# A nanobody against a Terriglobia plasmid stabilization protein

The target is a plasmid stabilization system protein from Terriglobia, or possibly one domain of it.

Target sequence: MKIEFLPRAEGDIIRQFRYYLVEQEAPMTAMRFREAVIESVKHLQPHPPIGSLFPGSIPGLRSWPVKGFEMIRIYYFEAPGCLRVVRVLHGKREVRRILKWEE

The binder is a nanobody (VHH), numbered sequentially along its chain and not by an antibody scheme.

Starting nanobody: QVQLQESGGGLVQAGGSLRLSCAASGSTQRIFSMGWYRQAPGKQREFVAISHGGDTVAAGSVKGRFTISRDNAKNTVYLQMNSLEPEDTAVYYCNVEFILDEYWGQGTQVTVSA

The two are predicted to dock like this:
């Protein structure tokens, strides 16, 4: 099963990485965050349904916390032969607003 | 696949300068970051500097002496090392990161003599 980060998910990761790297001046935290996202997605890969269903306009959308950064959640769904990461976002309220727009 | 070509290491006297280069080739679309790490004998590999987008950060121990820069057209990162000290003696490694993957150079020796 392939892992795909959609462009907005990549942007989310970049923004959070930059926040740690530049605004917090914490390069080790930034690198740990990137690694944690990867580890969390790889954990989902063999069993995508372990994430919590996120009801909305994207059928089968699920969420999973980033290990060690649990206020940040990975939003993803399973497509044929592929796990697609749609967003990587902080806080549930922000996600409902954002995902309605992507509808 | 990504291939990394490092250059610029060598022997220099304390107070001197060196410039390291690392050129990335192959599948270089969407490089996330490029940076430098170093490992002295008997020590763990440590962070030196990173370039992400237009932003750069250097480790506190080298801040003000080392400057990282990046030429995006050539997918090349540079480390300008000024005011070198014997404690800077190490093998310096280029690191290139993508979202899912990372690549390391073979390392280049920097030796700073008193």
């Amino acid at each position: 099963m392939k892992i795909e980060f959609l462009p907005r998910a990549e942007g989310d990761i970049i923004r959070q990485f930059r926040y740690y790297l530049v605004e917090q001046e914490a390069p080790m935290t930034a690198m740990r965050f990137r690694e944690a996202v990867i580890e969390s997605v790889k954990h989902l890969q063999p069993h995508p349904p372990i994430g919590s269903l996120f009801p909305g306009s994207i059928p089968g959308l699920r969420s999973w916390p980033v290990k060690g950064f649990e206020m940040i959640r990975i939003y993803y769904f399973e497509a044929p032969g592929c796990l697609r990461v749609v967003r990587v976002l902080h806080g549930k309220r922000e996600v409902r607003r954002i995902l309605k727009w992507e509808e | 696949q990504v291939q990394l070509q490092e250059s610029g290491g060598g022997l220099v006297q304390a107070g001197g300068s060196l410039r390291l280069s690392c050129a990335a080739s192959g599948s270089t679309q969407r490089i996330f970051s490029m940076g430098w790490y170093r490992q002295a004998p008997g020590k763990q590999r440590e962070f030196v500097a990173i370039s992400h987008g237009g932003d750069t950060v250097a480790a506190g121990s080298v801040k003000g002496r080392f400057t990282i820069s990046r030429d995006n057209a050539k997918n090349t990162v540079y480390l300008q090392m000024n005011s070198l000290e014997p404690e800077d003696t190490a093998v310096y490694y280029c690191n290139v990161e993508f979202i899912l993957d990372e690549y390391w150079g073979q390392g280049t020796q920097v030796t700073v003599s008193a």

The target's site is largely helical, with hydrophobic residues (I13, I14, F17, L21, V22, P27, M28, M31, I38) among charged ones (E10, R18, R34). Its strand residues I3 and F5 complete the surface.

All structures here are predicted, and each mutant's rank comes from its modelled interface, with nothing measured in an assay. Mutations are always in the nanobody, and each mutant is compared with its parent, the best design up to that point.

## CDR1 and CDR3

F32Y adds a hydroxyl to a CDR1 ring that lies against target I14, F17 and R34. The mutant ranks about level with the parent and is not kept. Tyrosine still meets target I14 and F17, though no longer R34, which suggests that the ring matters more than what is on its edge.

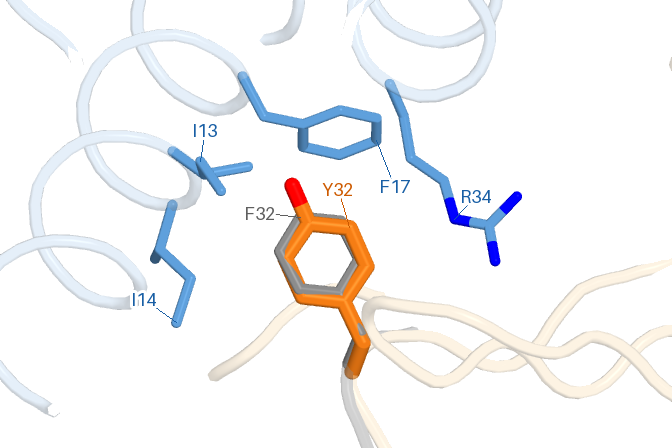
F32Y beside target I13, I14, F17 and R34, with the old side chain gray, the new one orange and the target's residues blue. Only one of the repeated predictions is pictured each time, with dashes for its possible hydrogen bonds; the text follows the consensus of the predictions, so the two can differ.

I99V shortens a CDR3 residue that rests on target F5 and hydrogen bonds to target R34 through the backbone. It ranks lower, and the model cannot place the nanobody with confidence. Valine may be too short to reach F5, although there are no reliable contacts to check this against.

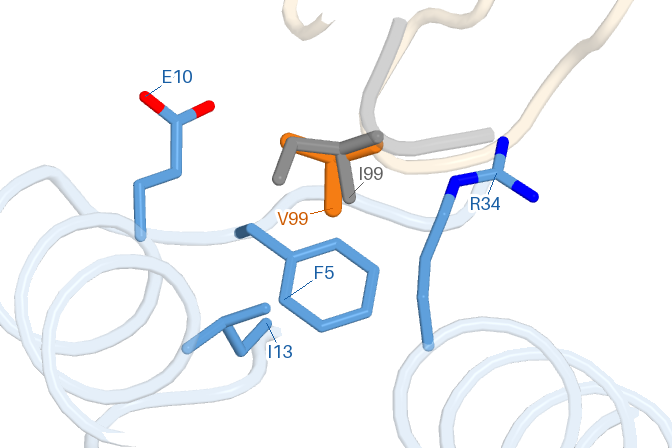
I99V near target F5, E10, I13 and R34.

A58Y and I99L come together. A58, in CDR2, has no consistent contact, while I99 meets target F5 and R34 as before. This mutant ranks higher and becomes the parent. Y58 stays off the target, but L99 keeps isoleucine's contacts and adds target E10 and I13. Nearby, nanobody E102 gains a salt bridge to target R34 as D101 loses its backbone bond there. Leucine, which branches farther from the backbone, may fit this patch better, but the two mutations are not tested separately.

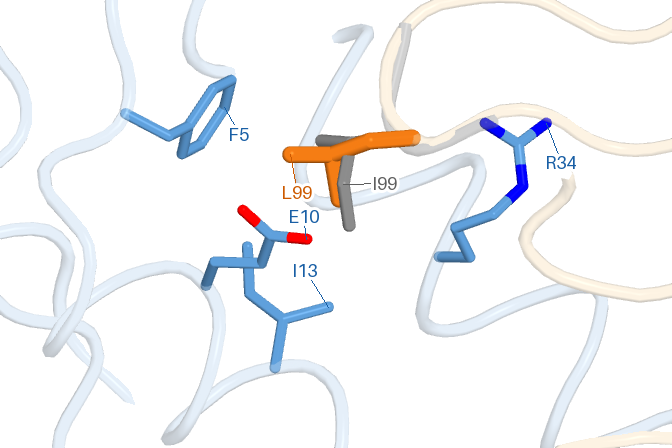
I99L with target F5, E10, I13 and R34.

F32T and L100M replace the ring on target I14, F17 and R34 and a CDR3 leucine on target F5. The pair ranks far lower, with no dependable binding arrangement. Small, polar threonine probably cannot cover the surface that phenylalanine does, though the more flexible methionine may also contribute.

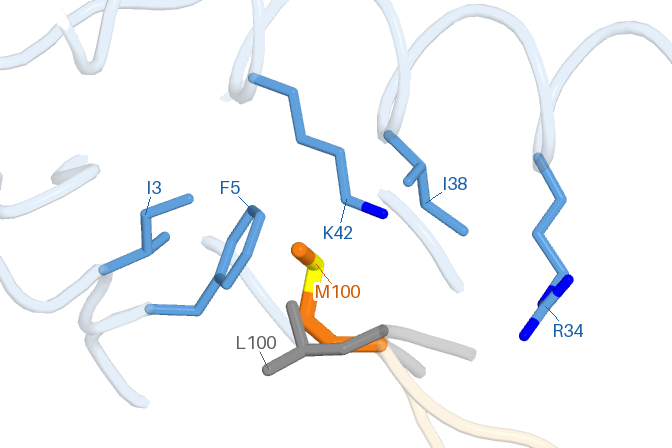
L100M among target I3, F5, R34, I38 and K42.

## CDR2 and the CDR3 flank

D55Y changes a CDR2 aspartate that forms a salt bridge with target R18 and touches target V22. The mutant ranks higher and is carried forward. Y55 lies against both residues, and nanobody H52 now hydrogen bonds to R18. An aromatic ring can cover both arginine's long side chain and a neighbouring valine, which plausibly outweighs an exposed charge pair.

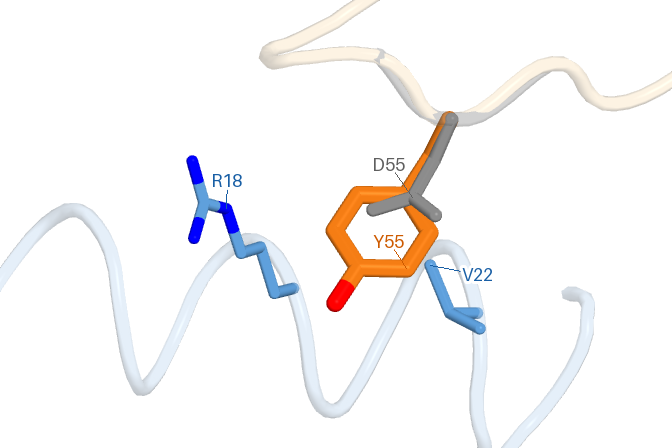
D55Y next to target R18 and V22.

V57G, F98Y and L100I are made at once. In the parent, V57 touches target L21, F98 makes a backbone hydrogen bond with target R34, and L100 sits on target F5. The combination ranks higher, and all three mutations pass into the new parent. I100 reaches target I3 as well as F5, while G57 and Y98 only graze the target.

The contacts shift elsewhere too. Nanobody F47 gains target M28 and M31, and I50 moves from target L21 to M31. Nanobody Y37 loses target M31, and R30 loses its salt bridge to target E10. Removing valine's bulk may let the framework settle onto the methionines, but no single mutation can be credited.

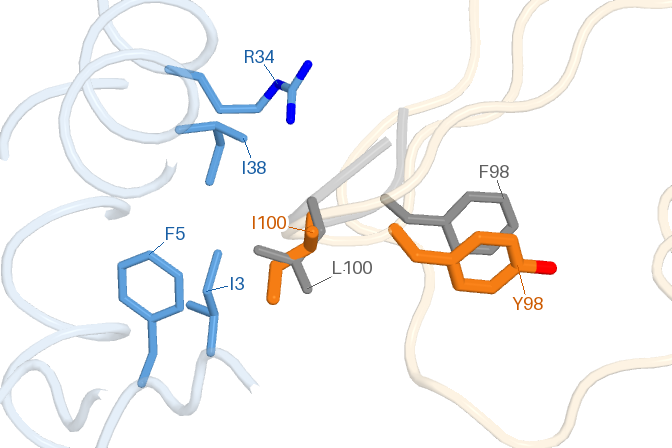
L100I and F98Y with target I3, F5, R34 and I38.

H52F, G53Q and E102S come next. H52 lies on target F17, R18 and L21 and hydrogen bonds to R18, whereas G53 and E102 just brush target R18 and R34, respectively. The rank is essentially unchanged, so the parent stays. F52 loses the hydrogen bond but adds target I14, Q53 skims target I14 and R18, and S102 has no lasting contact. Extra hydrophobic contact may offset the lost polar one.

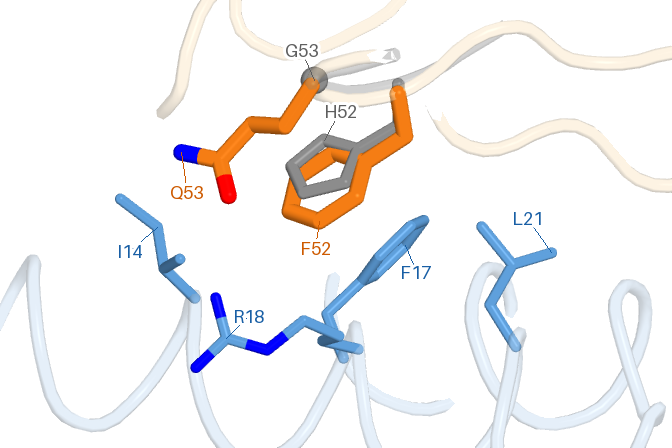
H52F and G53Q facing target I14, F17, R18 and L21.

H52F and E102S, this time with G53 left in place, again replace the histidine bonded to target R18 and the glutamate at the edge of target R34. This mutant also ties with the parent and is set aside. F52 and S102 behave as before, so glutamine at 53 appears to make little difference.

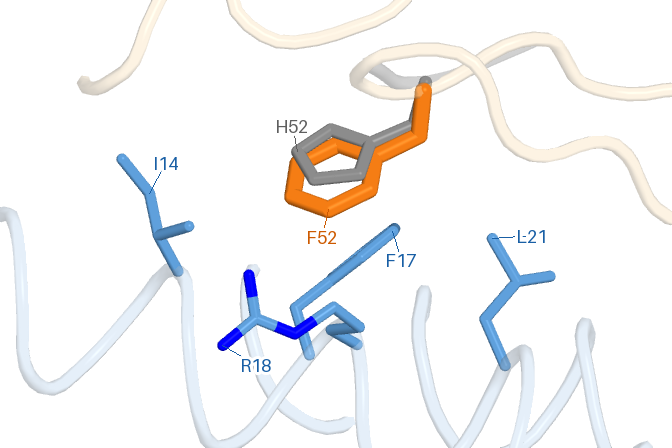
H52F against target I14, F17, R18 and L21.

G54E puts a charge on a CDR2 glycine that makes no regular contact with the target. The ranking hardly moves, and the mutation is dropped. Glutamate finds no partner either, and probably faces solvent.

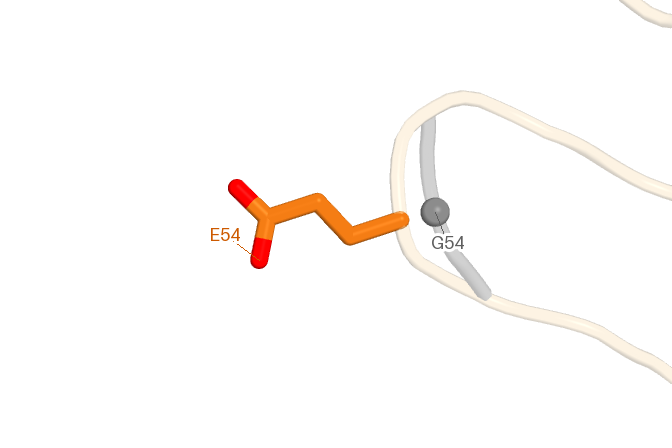
G54E, with no target residue close enough to be drawn.

## The surface around target F17 and F5

F32L and Y58S replace the CDR1 ring, now on target F17 and R34, and a tyrosine in light contact with target P27. The mutant ranks far lower. L32 still reaches F17 and R34, and S58 is off the target. Nanobody F47 and I50 lose target M31, and Y55 moves from target R18 to L21. Leucine may be a poor stand-in for a flat ring, letting the nanobody shift, but serine's share is unknown.

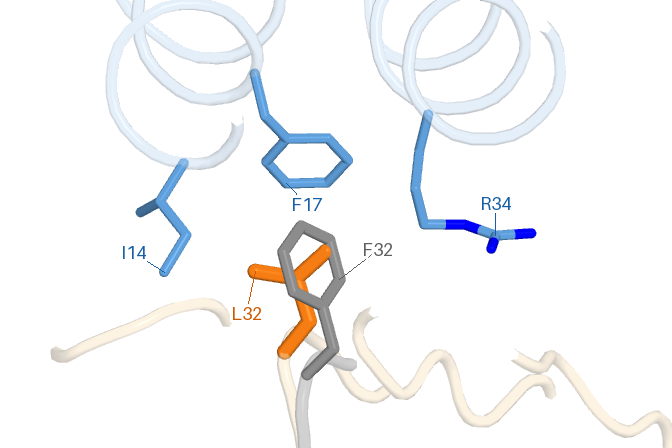
F32L near target I14, F17 and R34.

G57F, L99Q and I100Y alter three sites. G57 is just within reach of target L21 and P27, L99 lies on target F5, E10 and I13 with a backbone bond to R34, and I100 covers target I3 and F5. Together they rank far lower, and the predicted placement is unreliable. A polar amide at 99 and crowding by the two new rings are all possible causes.

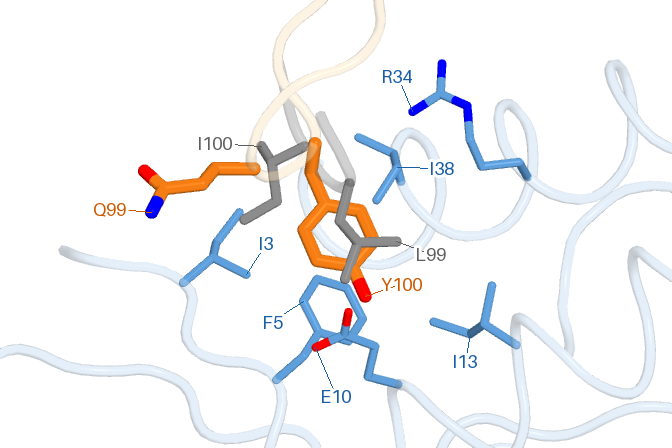
I100Y and L99Q laid onto the parent's pose, with target I3, F5, E10, I13, R34 and I38.

T56L and L99K change a CDR2 threonine that grazes target L21 and the leucine on target F5, E10 and I13. Again the mutant ranks far below the parent, with no trustworthy model of the complex. Lysine could in principle pair with target E10, but putting a charge against F5 and I13 is likely costly. The effect of T56L cannot be separated out.

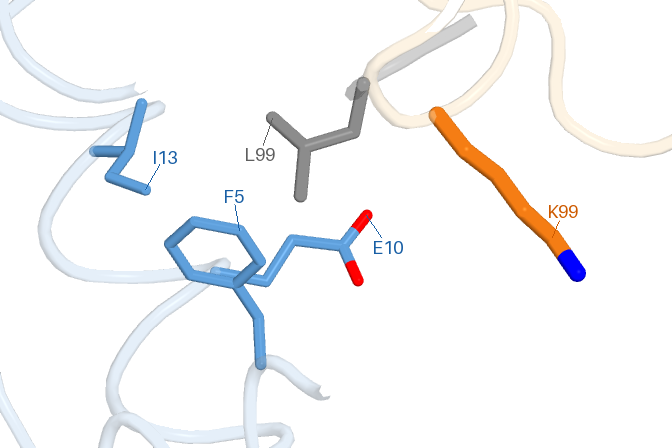
L99K laid onto the parent's pose, beside target F5, E10 and I13.

F32G and L99F remove the ring from target F17 and R34 and put one in place of the leucine on target F5, E10 and I13. The result ranks far lower. G32 loses contact with the target, and F99 keeps leucine's side-chain partners but not the backbone bond to target R34. Nanobody I100 also loses target I3, and a new hydrogen bond from nanobody Y98 to target E10 does not make up the loss. A gap at 32 and extra bulk at 99 could both be responsible.

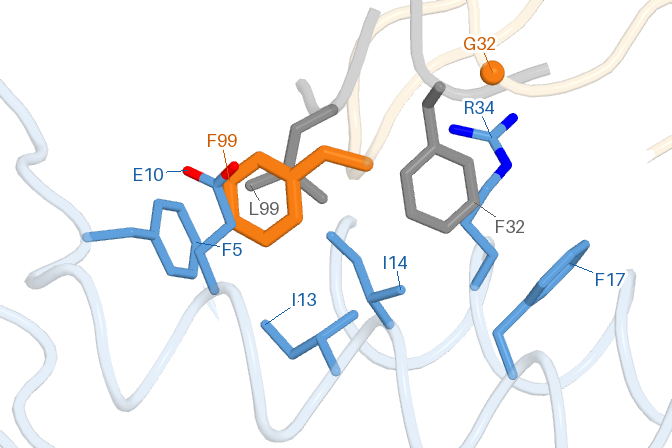
L99F and F32G with target F5, E10, I13, I14, F17 and R34.

## The loops across the strand and helices

Y58W, L99I and I100Q change the tyrosine at the edge of target P27, the leucine on target F5, E10 and I13, and the isoleucine on target I3 and F5. This mutant ranks lower. W58 and I99 keep their predecessors' contacts, and Q100 even adds a hydrogen bond to the backbone of target I3. The contacts do not explain the drop, though a polar side chain may suit I3 and F5 less well.

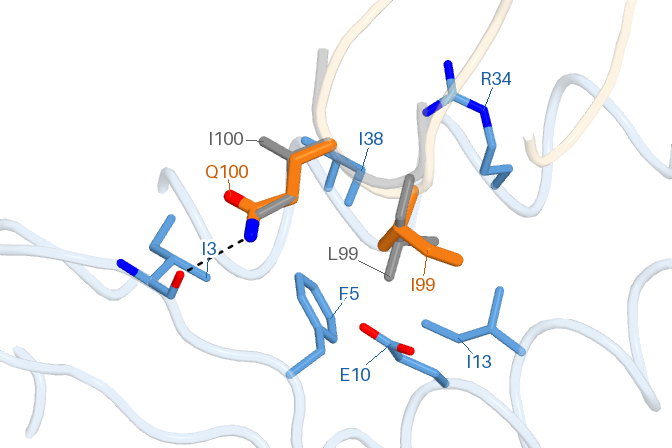
L99I and I100Q among target I3, F5, E10, I13, R34 and I38.

F32W, G57F and Y58H enlarge the ring on target F17 and R34 and replace the residues that skim target L21 and P27. The mutant falls far below the parent in rank. W32 adds target I13 and I14, F57 lies on target L21, E25 and P27, and H58 has no consistent partner. Touching more residues need not mean a better fit: the larger rings may hold the rest of the interface apart.

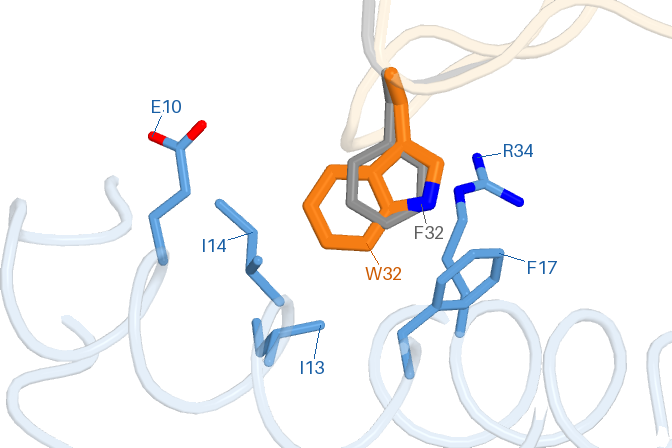
F32W beside target E10, I13, I14, F17 and R34.

G53I alone replaces the CDR2 glycine that brushes target R18. It ranks lower, although I53 makes fuller contact with R18. Since glutamine is tolerated here in another mutant, the likely trouble is isoleucine's branching close to the backbone, which could strain the loop.

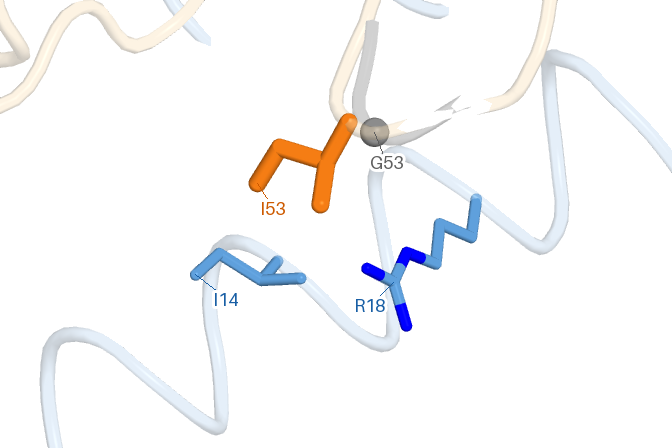
G53I near target I14 and R18.

F32V and L99V shrink the side chain on target F17 and R34 and the one on target F5, E10 and I13. The pair ranks far lower. V32 makes only a glancing contact with target I14. V99 keeps the backbone bond to target R34 and meets E10, I13 and I14, but misses F5, while nanobody I100 loses target I3. Both valines seem too small, in line with the earlier I99V result.

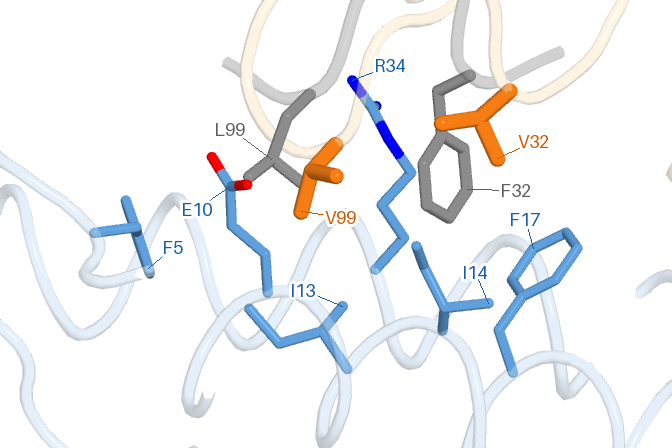
L99V and F32V with target F5, E10, I13, I14, F17 and R34.

## The best design and what the target favors

The best design carries D55Y, V57G, A58Y, F98Y, I99L and L100I. It ranks far higher than the starting nanobody, and its interface is predicted with confidence.

Final nanobody: QVQLQESGGGLVQAGGSLRLSCAASGSTQRIFSMGWYRQAPGKQREFVAISHGGYTGYAGSVKGRFTISRDNAKNTVYLQMNSLEPEDTAVYYCNVEYLIDEYWGQGTQVTVSA

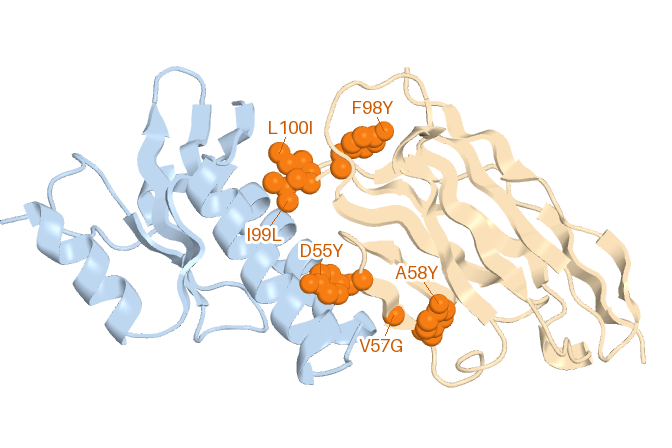
The whole final complex, with the target pale blue, the nanobody pale orange and the side chains that differ from the start as orange spheres.

The predictions favor a phenyl ring at nanobody position 32, against target F17 and R34. Phenylalanine and tyrosine rank alike, while every mutant with a smaller residue or tryptophan there ranks far lower, always alongside other mutations. In CDR3, they favor medium-sized aliphatic side chains: L99 on target F5, E10 and I13, and I100 on target I3 and F5. Target R34 is held by a salt bridge from nanobody E97 and a backbone hydrogen bond with L99.

In CDR2, tyrosine is preferred to aspartate at 55, over target R18 and V22, and either histidine or phenylalanine appears to suit 52. Framework F47 and CDR2 I50 provide hydrophobic cover around target M31, although neither is varied here. Nanobody positions 54 and 102 seem to matter little.

The clearest changes to avoid, each tested alone, are valine at 99 and isoleucine at 53. Mixed mutants also argue, less firmly, against polar, charged or aromatic residues at 99, polar or bulky ones at 100, and a large ring at 57.